Mutating a minibinder against a Trichoderma tautomerase domain

The target, a tautomerase cis-CaaD-like domain-containing protein from Trichoderma: MPHWLVYHPPSAYADDESKDALVKAVTDFYLGIGLPAFYVVINFIKVAHEDFYVGGARRGPDDKPFVRFTINHVAHNYPDDDQIKREAGDAFNQLLTPLMKGKYDWEFHISETDRRLWKINGFTPPEEDSEGQELWAKENSPVPY

The starting binder, a helical protein of 63 residues: SKRRVIERLESLRDEARRDGDPEAEMLEYLIDYARKAGDSDEIFWAAQMLVLIALRMAERARQ

Predicted complex (target, then binder):
Amino acid sequence: MPHWLVYHPPSAYADDESKDALVKAVTDFYLGIGLPAFYVVINFIKVAHEDFYVGGARRGPDDKPFVRFTINHVAHNYPDDDQIKREAGDAFNQLLTPLMKGKYDWEFHISETDRRLWKINGFTPPEEDSEGQELWAKENSPVPY
Amino acid sequence: SKRRVIERLESLRDEARRDGDPEAEMLEYLIDYARKAGDSDEIFWAAQMLVLIALRMAERARQ
């Protein structure tokens, strides 16, 4: 389950079109991987200019905006392999660079969480590659399985 | 599923070879990796790479 927290100042993502572009790129990526669409949750979190600090300095309305992504992967973890984890980071660089380059400074990291600590609408999510996950993908909703 | 990911990788590799796309070698590696995969985390990563390579190939074909 990918949960994206997109921390941004008011001067970034000021219109629906820029938000929709990010939402489409991220959602389509995980759909292509084979996840149910409703697993993808994206929150835009506006941080006032007076509260946004980078390197000890406040980023004001006339400064280049900084966008900070926390990418949470619940239950969909990468193998513990240096090359694989570096390539996973490069994957999100490929995805995000067209949306960020020339507009914003930006940074992300990926956090990983144990699937045993995950619930949706009170259900325990089905195992990957199970009939239950196929049902949830088809219904695009958590249902009894 | 593992089988579905392998089939998609093979199809994309064949396309890359036909088109002379540089991704063909990486796709060969991913096919071998996916065939040997023992758990769903390994398949998840292979599927992620499949999607990314497909996007890069499609972009090159438009150019």

The site combines a largely nonpolar patch of the target, around F29, I33, Y78 and A91, with polar residues such as H76, E87, Q94 and E128. The binder meets it mainly with its third helix, from S40 to R56. Binder R8, on the first helix, also hydrogen-bonds to the backbone of target G32, and binder Y33, on the second, rests against target I84.

All structures and binding outcomes here are computed, and none has been measured. Every mutation is in the binder, and each variant is compared with the baseline, the best design so far.

Should Q48->F and R56->K be made, recognition of the target is predicted to deteriorate. In the baseline, Q48 lies against target F29, I33, Y78 and A91 and hydrogen-bonds to Y78, while R56 hydrogen-bonds to target Q94. Phenylalanine cannot make the first bond, and the shorter lysine may not reach the second. The variant cannot be placed reliably on the target, so these explanations are inferences.

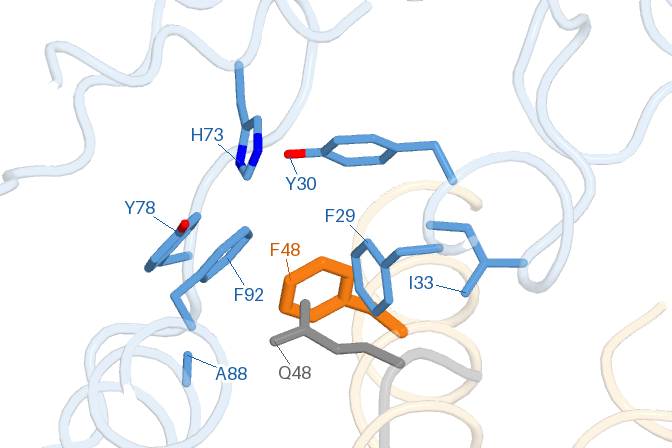
Q48->F, with the old side chain in gray, the new one in orange and target residues, including F29, I33 and Y78, in blue. These views use one predicted model apiece and draw its polar contacts as dashes; the text follows the consensus of the predictions, so the two can differ.

The combination of S1->Y, Y33->L, D41->T and V51->H is predicted to destabilize the complex. S1 only grazes target D129, but Y33 contacts target I84, D41 meets target N77 and P79, and V51 fits against target F29, G32 and I33. A larger, polar histidine may suit that last spot poorly, although no dependable structure emerges to single out a cause.

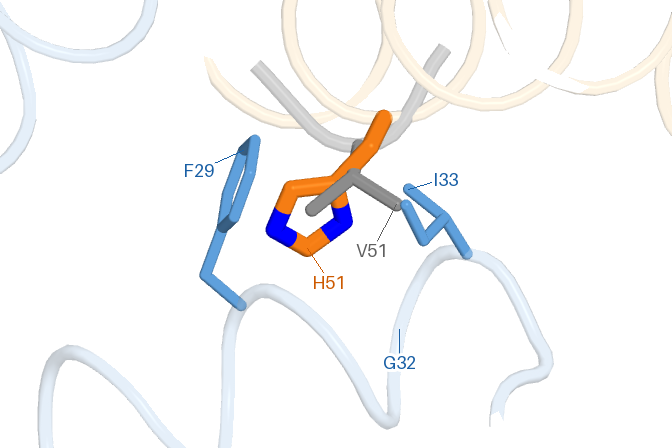
V51->H beside target F29, G32 and I33.

Carrying E42->K and L55->F, the modelled complex appears less stable than the baseline. Both original residues make modest contacts, E42 with target P79 and L55 faintly with target Q94. One mutation reverses a charge and the other adds bulk, but the variant's position is uncertain and the old contacts do not explain the loss.

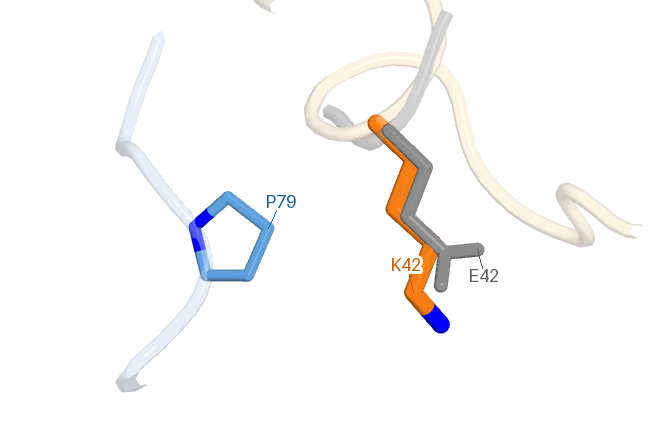
E42->K beside target P79.

With S40->P, D41->M, W45->Y and L55->N, recognition is expected to weaken. S40 and D41 sit at the start of the third helix, against target E128 and the N77 to P79 loop, and W45 covers target Y78 and I84. Serine and aspartate often stabilize the first turn of a helix, so replacing both could be costly. No trustworthy binding arrangement is available to test this idea.

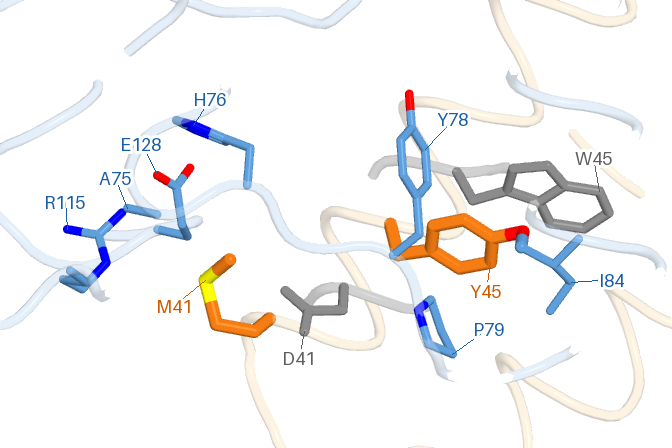
W45->Y and D41->M among target residues including Y78, P79 and I84.

Together, A47->G and L52->F leave predicted stability about unchanged. Glycine gives up most of the alanine's contact with target I33. F52 keeps target A91 and Q94 and reaches D90, but loses F29 and the backbone hydrogen bond to Q94. New hydrogen bonds elsewhere, from binder S1 and K2 to target D129 and from binder Q48 to the backbone of target A88, may offset these losses.

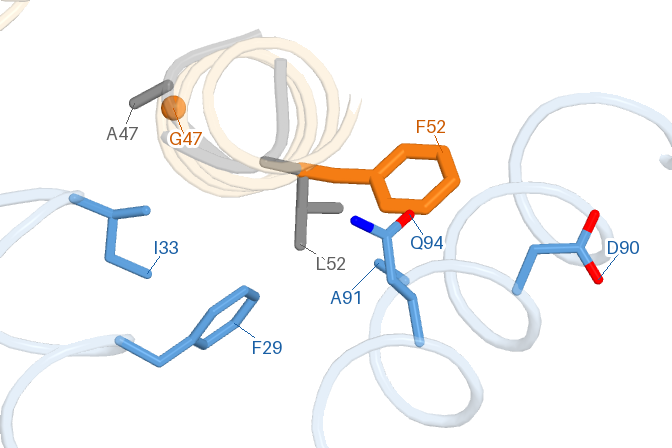
L52->F and A47->G near target F29, I33, D90, A91 and Q94.

Carrying F44->W and I53->V, the modelled complex appears about as stable as the baseline. Tryptophan retains the phenylalanine's contacts with target I33, H76 and Y78, extends to Y30 and L35, and hydrogen-bonds to the H76 backbone. Position 53 has no lasting target contact, and binder Q48 loses touch with target A91. A richer set of contacts at one position need not improve the whole complex.

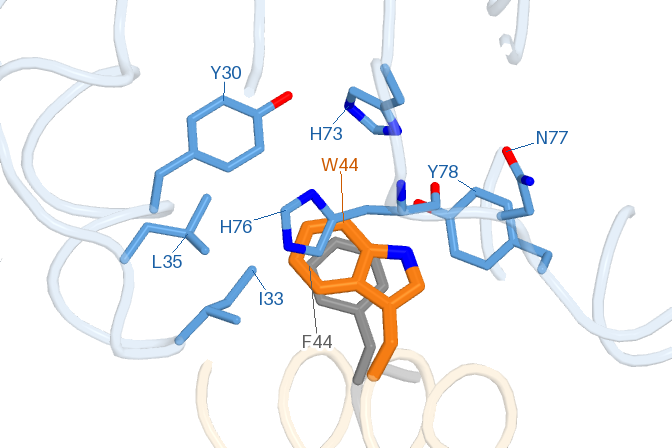
F44->W among target residues including Y30, I33, L35, H76 and Y78.

Should M26->S and R56->Y be made, predicted recognition declines. M26, on the second helix, just brushes target E87, and serine is shorter still. A rigid tyrosine may be unable to reproduce the flexible arginine's hydrogen bond to target Q94. This echoes the earlier variant that replaced R56, though neither isolates that position or yields a reliable structure.

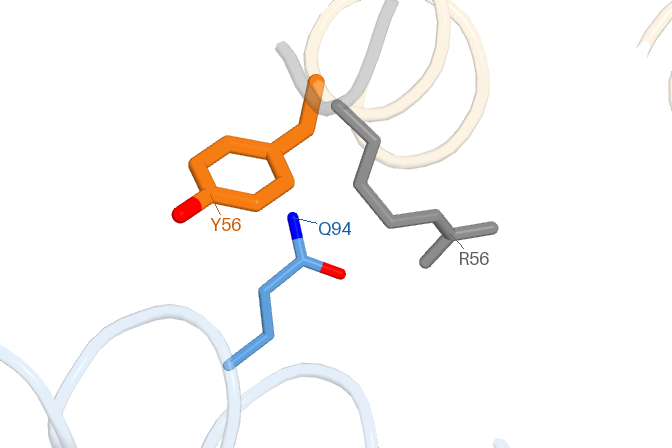
R56->Y beside target Q94, with the variant laid onto the baseline's pose.

The pair S1->R and F44->M destabilizes the computed complex, leaving its arrangement unclear. S1 is peripheral, near target D129, whereas F44 lies against target I33, H76 and Y78. Methionine is hydrophobic but lacks a broad, flat face, so losing the aromatic ring is a plausible cause.

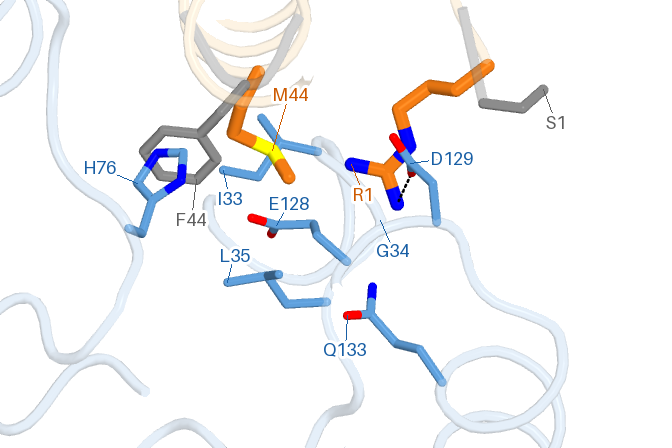
F44->M and S1->R with target residues including I33, H76 and D129.

Carrying Q48->M and V51->I, the modelled complex appears far less stable than the baseline. The original residues share target F29 and I33. Methionine removes the amide that bonds to target Y78, and isoleucine adds a carbon close to target G32. There is no convincing placement for this variant, but the result suggests that extra hydrophobicity cannot replace fit and hydrogen bonding.

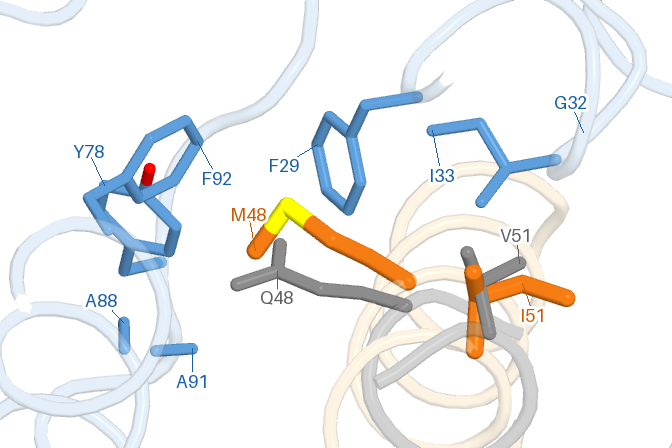
Q48->M and V51->I near target residues including F29, G32, I33 and Y78.

With S40->Y and L52->A, recognition is predicted to improve greatly. Y40 keeps the contact with target E128 and adds packing and a hydrogen bond with target H76. A52 sheds the leucine's side-chain contacts while preserving its backbone bond to target Q94. Meanwhile, binder Q48 reaches target F92 and bonds to the A88 backbone, and binder W45 bonds to the backbone of target I84. Trimming position 52 may let the helix settle more snugly, although both mutations could contribute. This variant becomes the baseline.

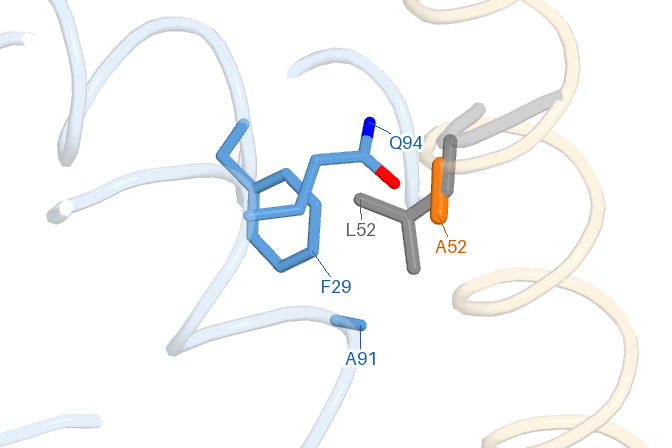
L52->A beside target F29, A91 and Q94.

The set Y40->S, F44->W, A47->G and A52->E is predicted to destabilize the complex severely, and no clear binding geometry results. Serine gives up the tyrosine's reach to target H76, the ring at 44 grows, and glycine removes a methyl group from beside target I33. Glutamate puts bulk and charge next to target Q94, where a small residue sat. The mutations at 44 and 47 each appeared in a neutral variant, which casts suspicion on E52 without isolating it.

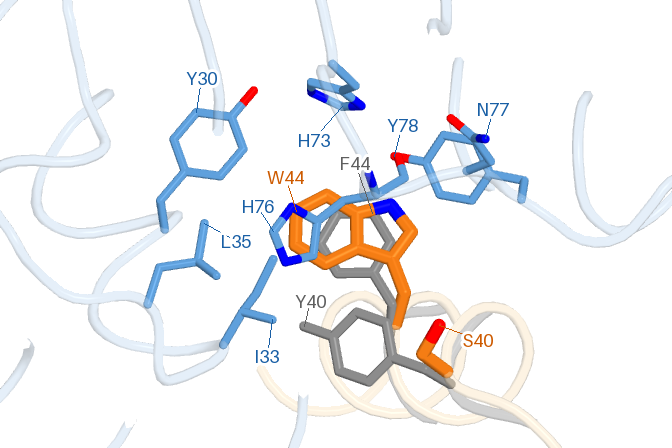
F44->W and Y40->S with target residues including Y30, I33, H76 and Y78.

Carrying M26->Y and W45->Y, the modelled complex appears more stable than the baseline. Y26 turns a glancing contact with target E87 into packing and a hydrogen bond. Y45 also bonds to E87 and stays against target I84, though it gives up Y78 and the bond to the I84 backbone. Tyrosine hydroxyls are good partners for a carboxylate, which may explain the gain. Binder L55 now meets target F29, while binder E42 leaves target P79. Both mutations enter the baseline.

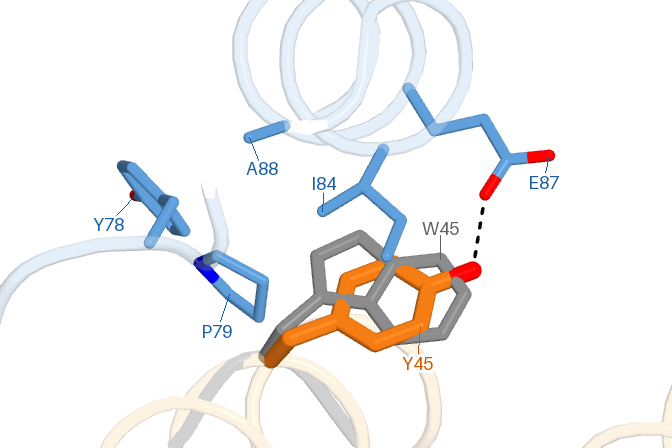
W45->Y near target residues including Y78, I84 and E87.

Should Y40->W and V51->F be made, recognition is expected to deteriorate sharply. W40 touches target H76, E128 and D129 but lacks the hydrogen bond to H76. F51 keeps target F29 and G32 but loses I33. Binder Q48 also parts from target F92, and binder L55 from target F29, as though the larger rings were propping the helix away from the surface.

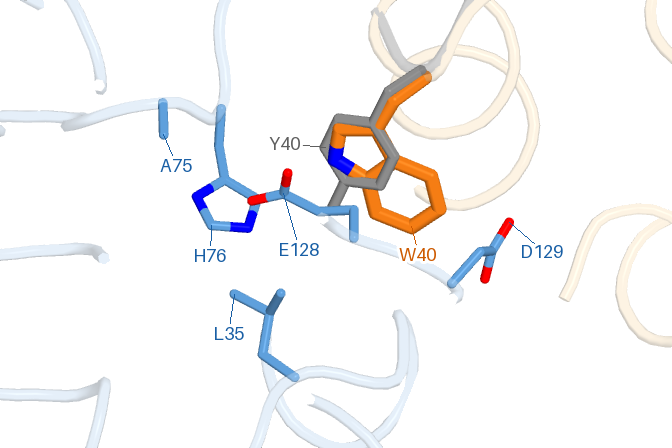
Y40->W near target residues including H76, E128 and D129.

Combining Y26->K, F44->W, Y45->W and I53->V leaves the computed complex about as stable as before. K26 forms a salt bridge with target E87 in place of the tyrosine's hydrogen bond. W44 again reaches target Y30, L35 and the H76 backbone, and W45 trades its bond to E87 for one to the backbone of target I84. V53 remains outside the interface. These look like alternative ways to satisfy the same surface, and the baseline stands.

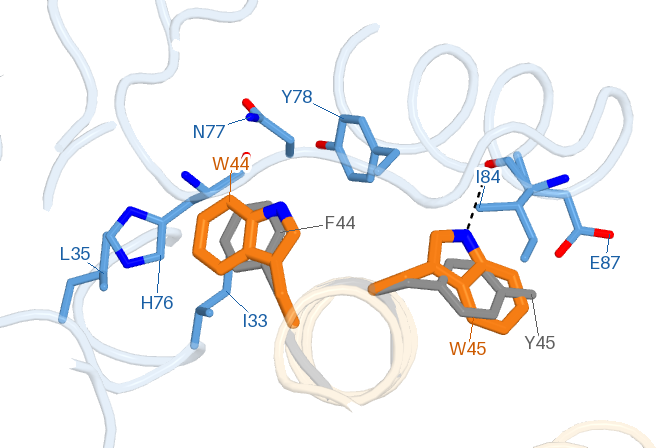
F44->W and Y45->W among target residues including L35, H76, Y78, I84 and E87.

Carrying K2->L, V51->T, A52->S and L55->F, the modelled complex appears less stable than the baseline. Little changes at 2, which skims target D129, or at 55, which stays on target F29. T51 hydrogen-bonds to the backbone of target G32 and I33 but stops packing against I33. S52 loses the alanine's contact with target A91, and binder Q48 loses target F92. The new bonds may not repay the cost of taking hydroxyl groups out of water.

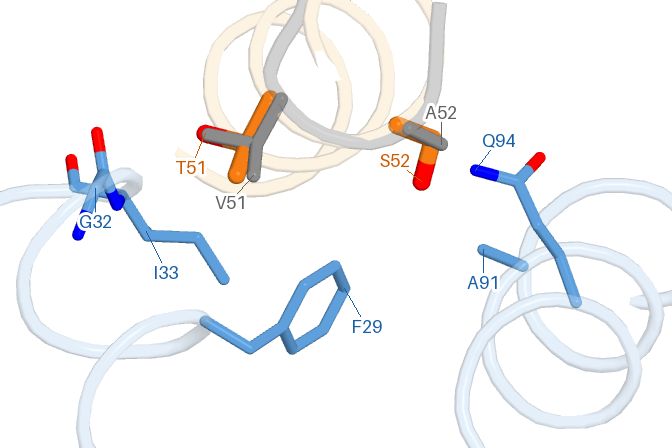
V51->T and A52->S beside target F29, G32, I33, A91 and Q94.

With the reversions Y40->S and Y45->W, predicted recognition continues about unaltered. S40 loses target H76 but keeps E128, while W45 recovers target Y78 and the I84 backbone bond in place of its bond to E87. This variant is the starting design plus only Y26 and A52, so those two together appear sufficient for most of the gain so far. The baseline keeps its tyrosines.

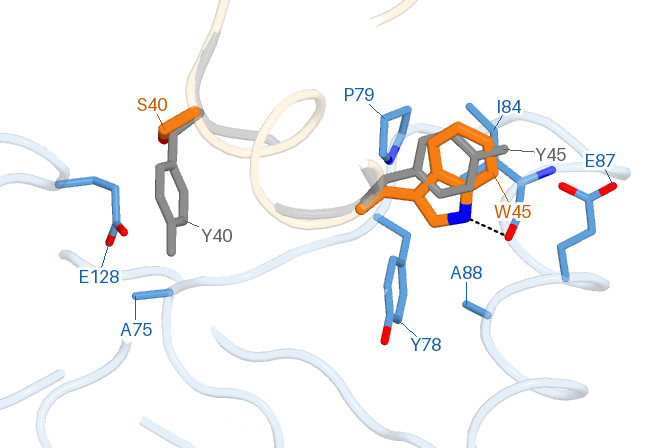
Y45->W and Y40->S with target residues including Y78, I84, E87 and E128.

The mutations E15->R, R35->E, Y40->S and A52->Y are predicted to destabilize the complex. Binder positions 15 and 35 have no persistent target contact, and S40 again loses target H76. Y52 spreads over target D90, A91 and Q94, but binder L55 loses target F29 and binder R56 loses its hydrogen bond to Q94. Since serine at 40 was just tolerated, bulk at 52 displacing its neighbors is a reasonable explanation.

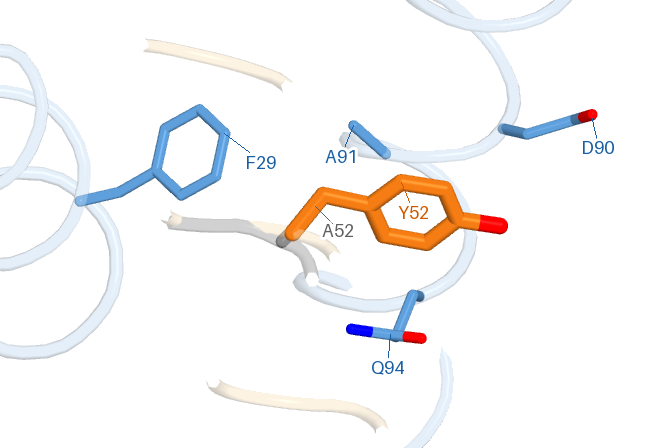
A52->Y beside target F29, D90, A91 and Q94.

Carrying F44->W, Q48->N, I53->V and L55->Q, the modelled complex appears more stable than the baseline. W44 adds target Y30, L35 and the H76 backbone bond. The shorter N48 withdraws from target A88, A91 and F92 but keeps F29, I33 and the hydrogen bond to Y78. Q55 only skims the target, V53 stays clear, and binder A47 loses target I33. W44 and V53 brought no gain earlier, so the benefit may depend on N48 or Q55, perhaps because a shorter amide makes room for the tryptophan. All four mutations are kept.

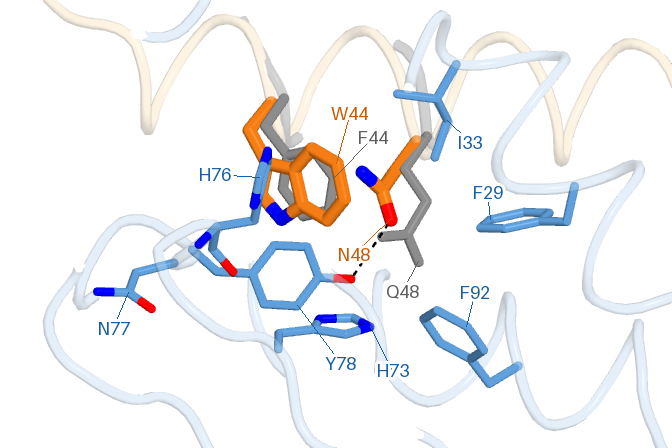
F44->W and Q48->N among target residues including F29, I33, H76 and Y78.

This is the best design overall, with a confidently modelled interface and far better predicted binding than the start. It carries M26->Y, S40->Y, F44->W, W45->Y, Q48->N, L52->A, I53->V and L55->Q.

The final sequence: SKRRVIERLESLRDEARRDGDPEAEYLEYLIDYARKAGDYDEIWYAANMLVAVAQRMAERARQ

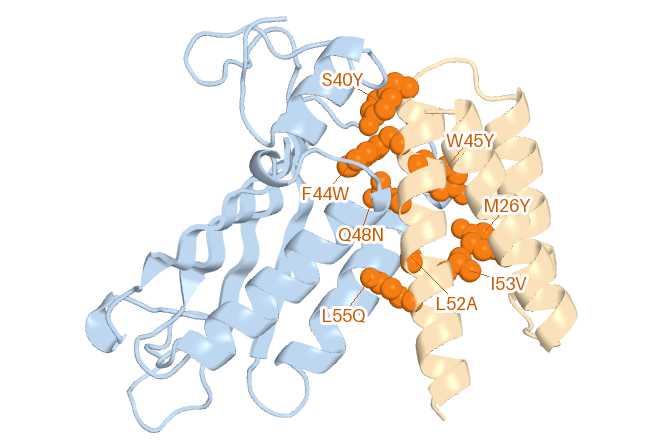
The whole final complex, with the target in pale blue, the binder in pale orange and side chains that differ from the start as orange spheres.

For this target, the predictions favor a helix with large side chains toward one end of the site and compact ones toward the other. Binder position 44 suits an aromatic ring against target I33, H76 and Y78, and position 48 an amide that can hydrogen-bond to Y78. Valine at 51 fits against target F29, G32 and I33, and alanine at 52 beside target A91 and Q94.

Around this core, the models favor a partner for target E87 at binder 26, either tyrosine or possibly lysine, and tyrosine or tryptophan at 45 over target I84. Position 40 accepts tyrosine or serine, and arginine at 56 is worth keeping for its bond to target Q94.

The predictions discourage nonpolar replacements at 48, larger or polar residues at 51, loss of the ring at 44, and anything larger or more polar than alanine at 52. Because mutations were tested in groups, these are preferences inferred across variants, with close fit appearing to matter more than added contacts.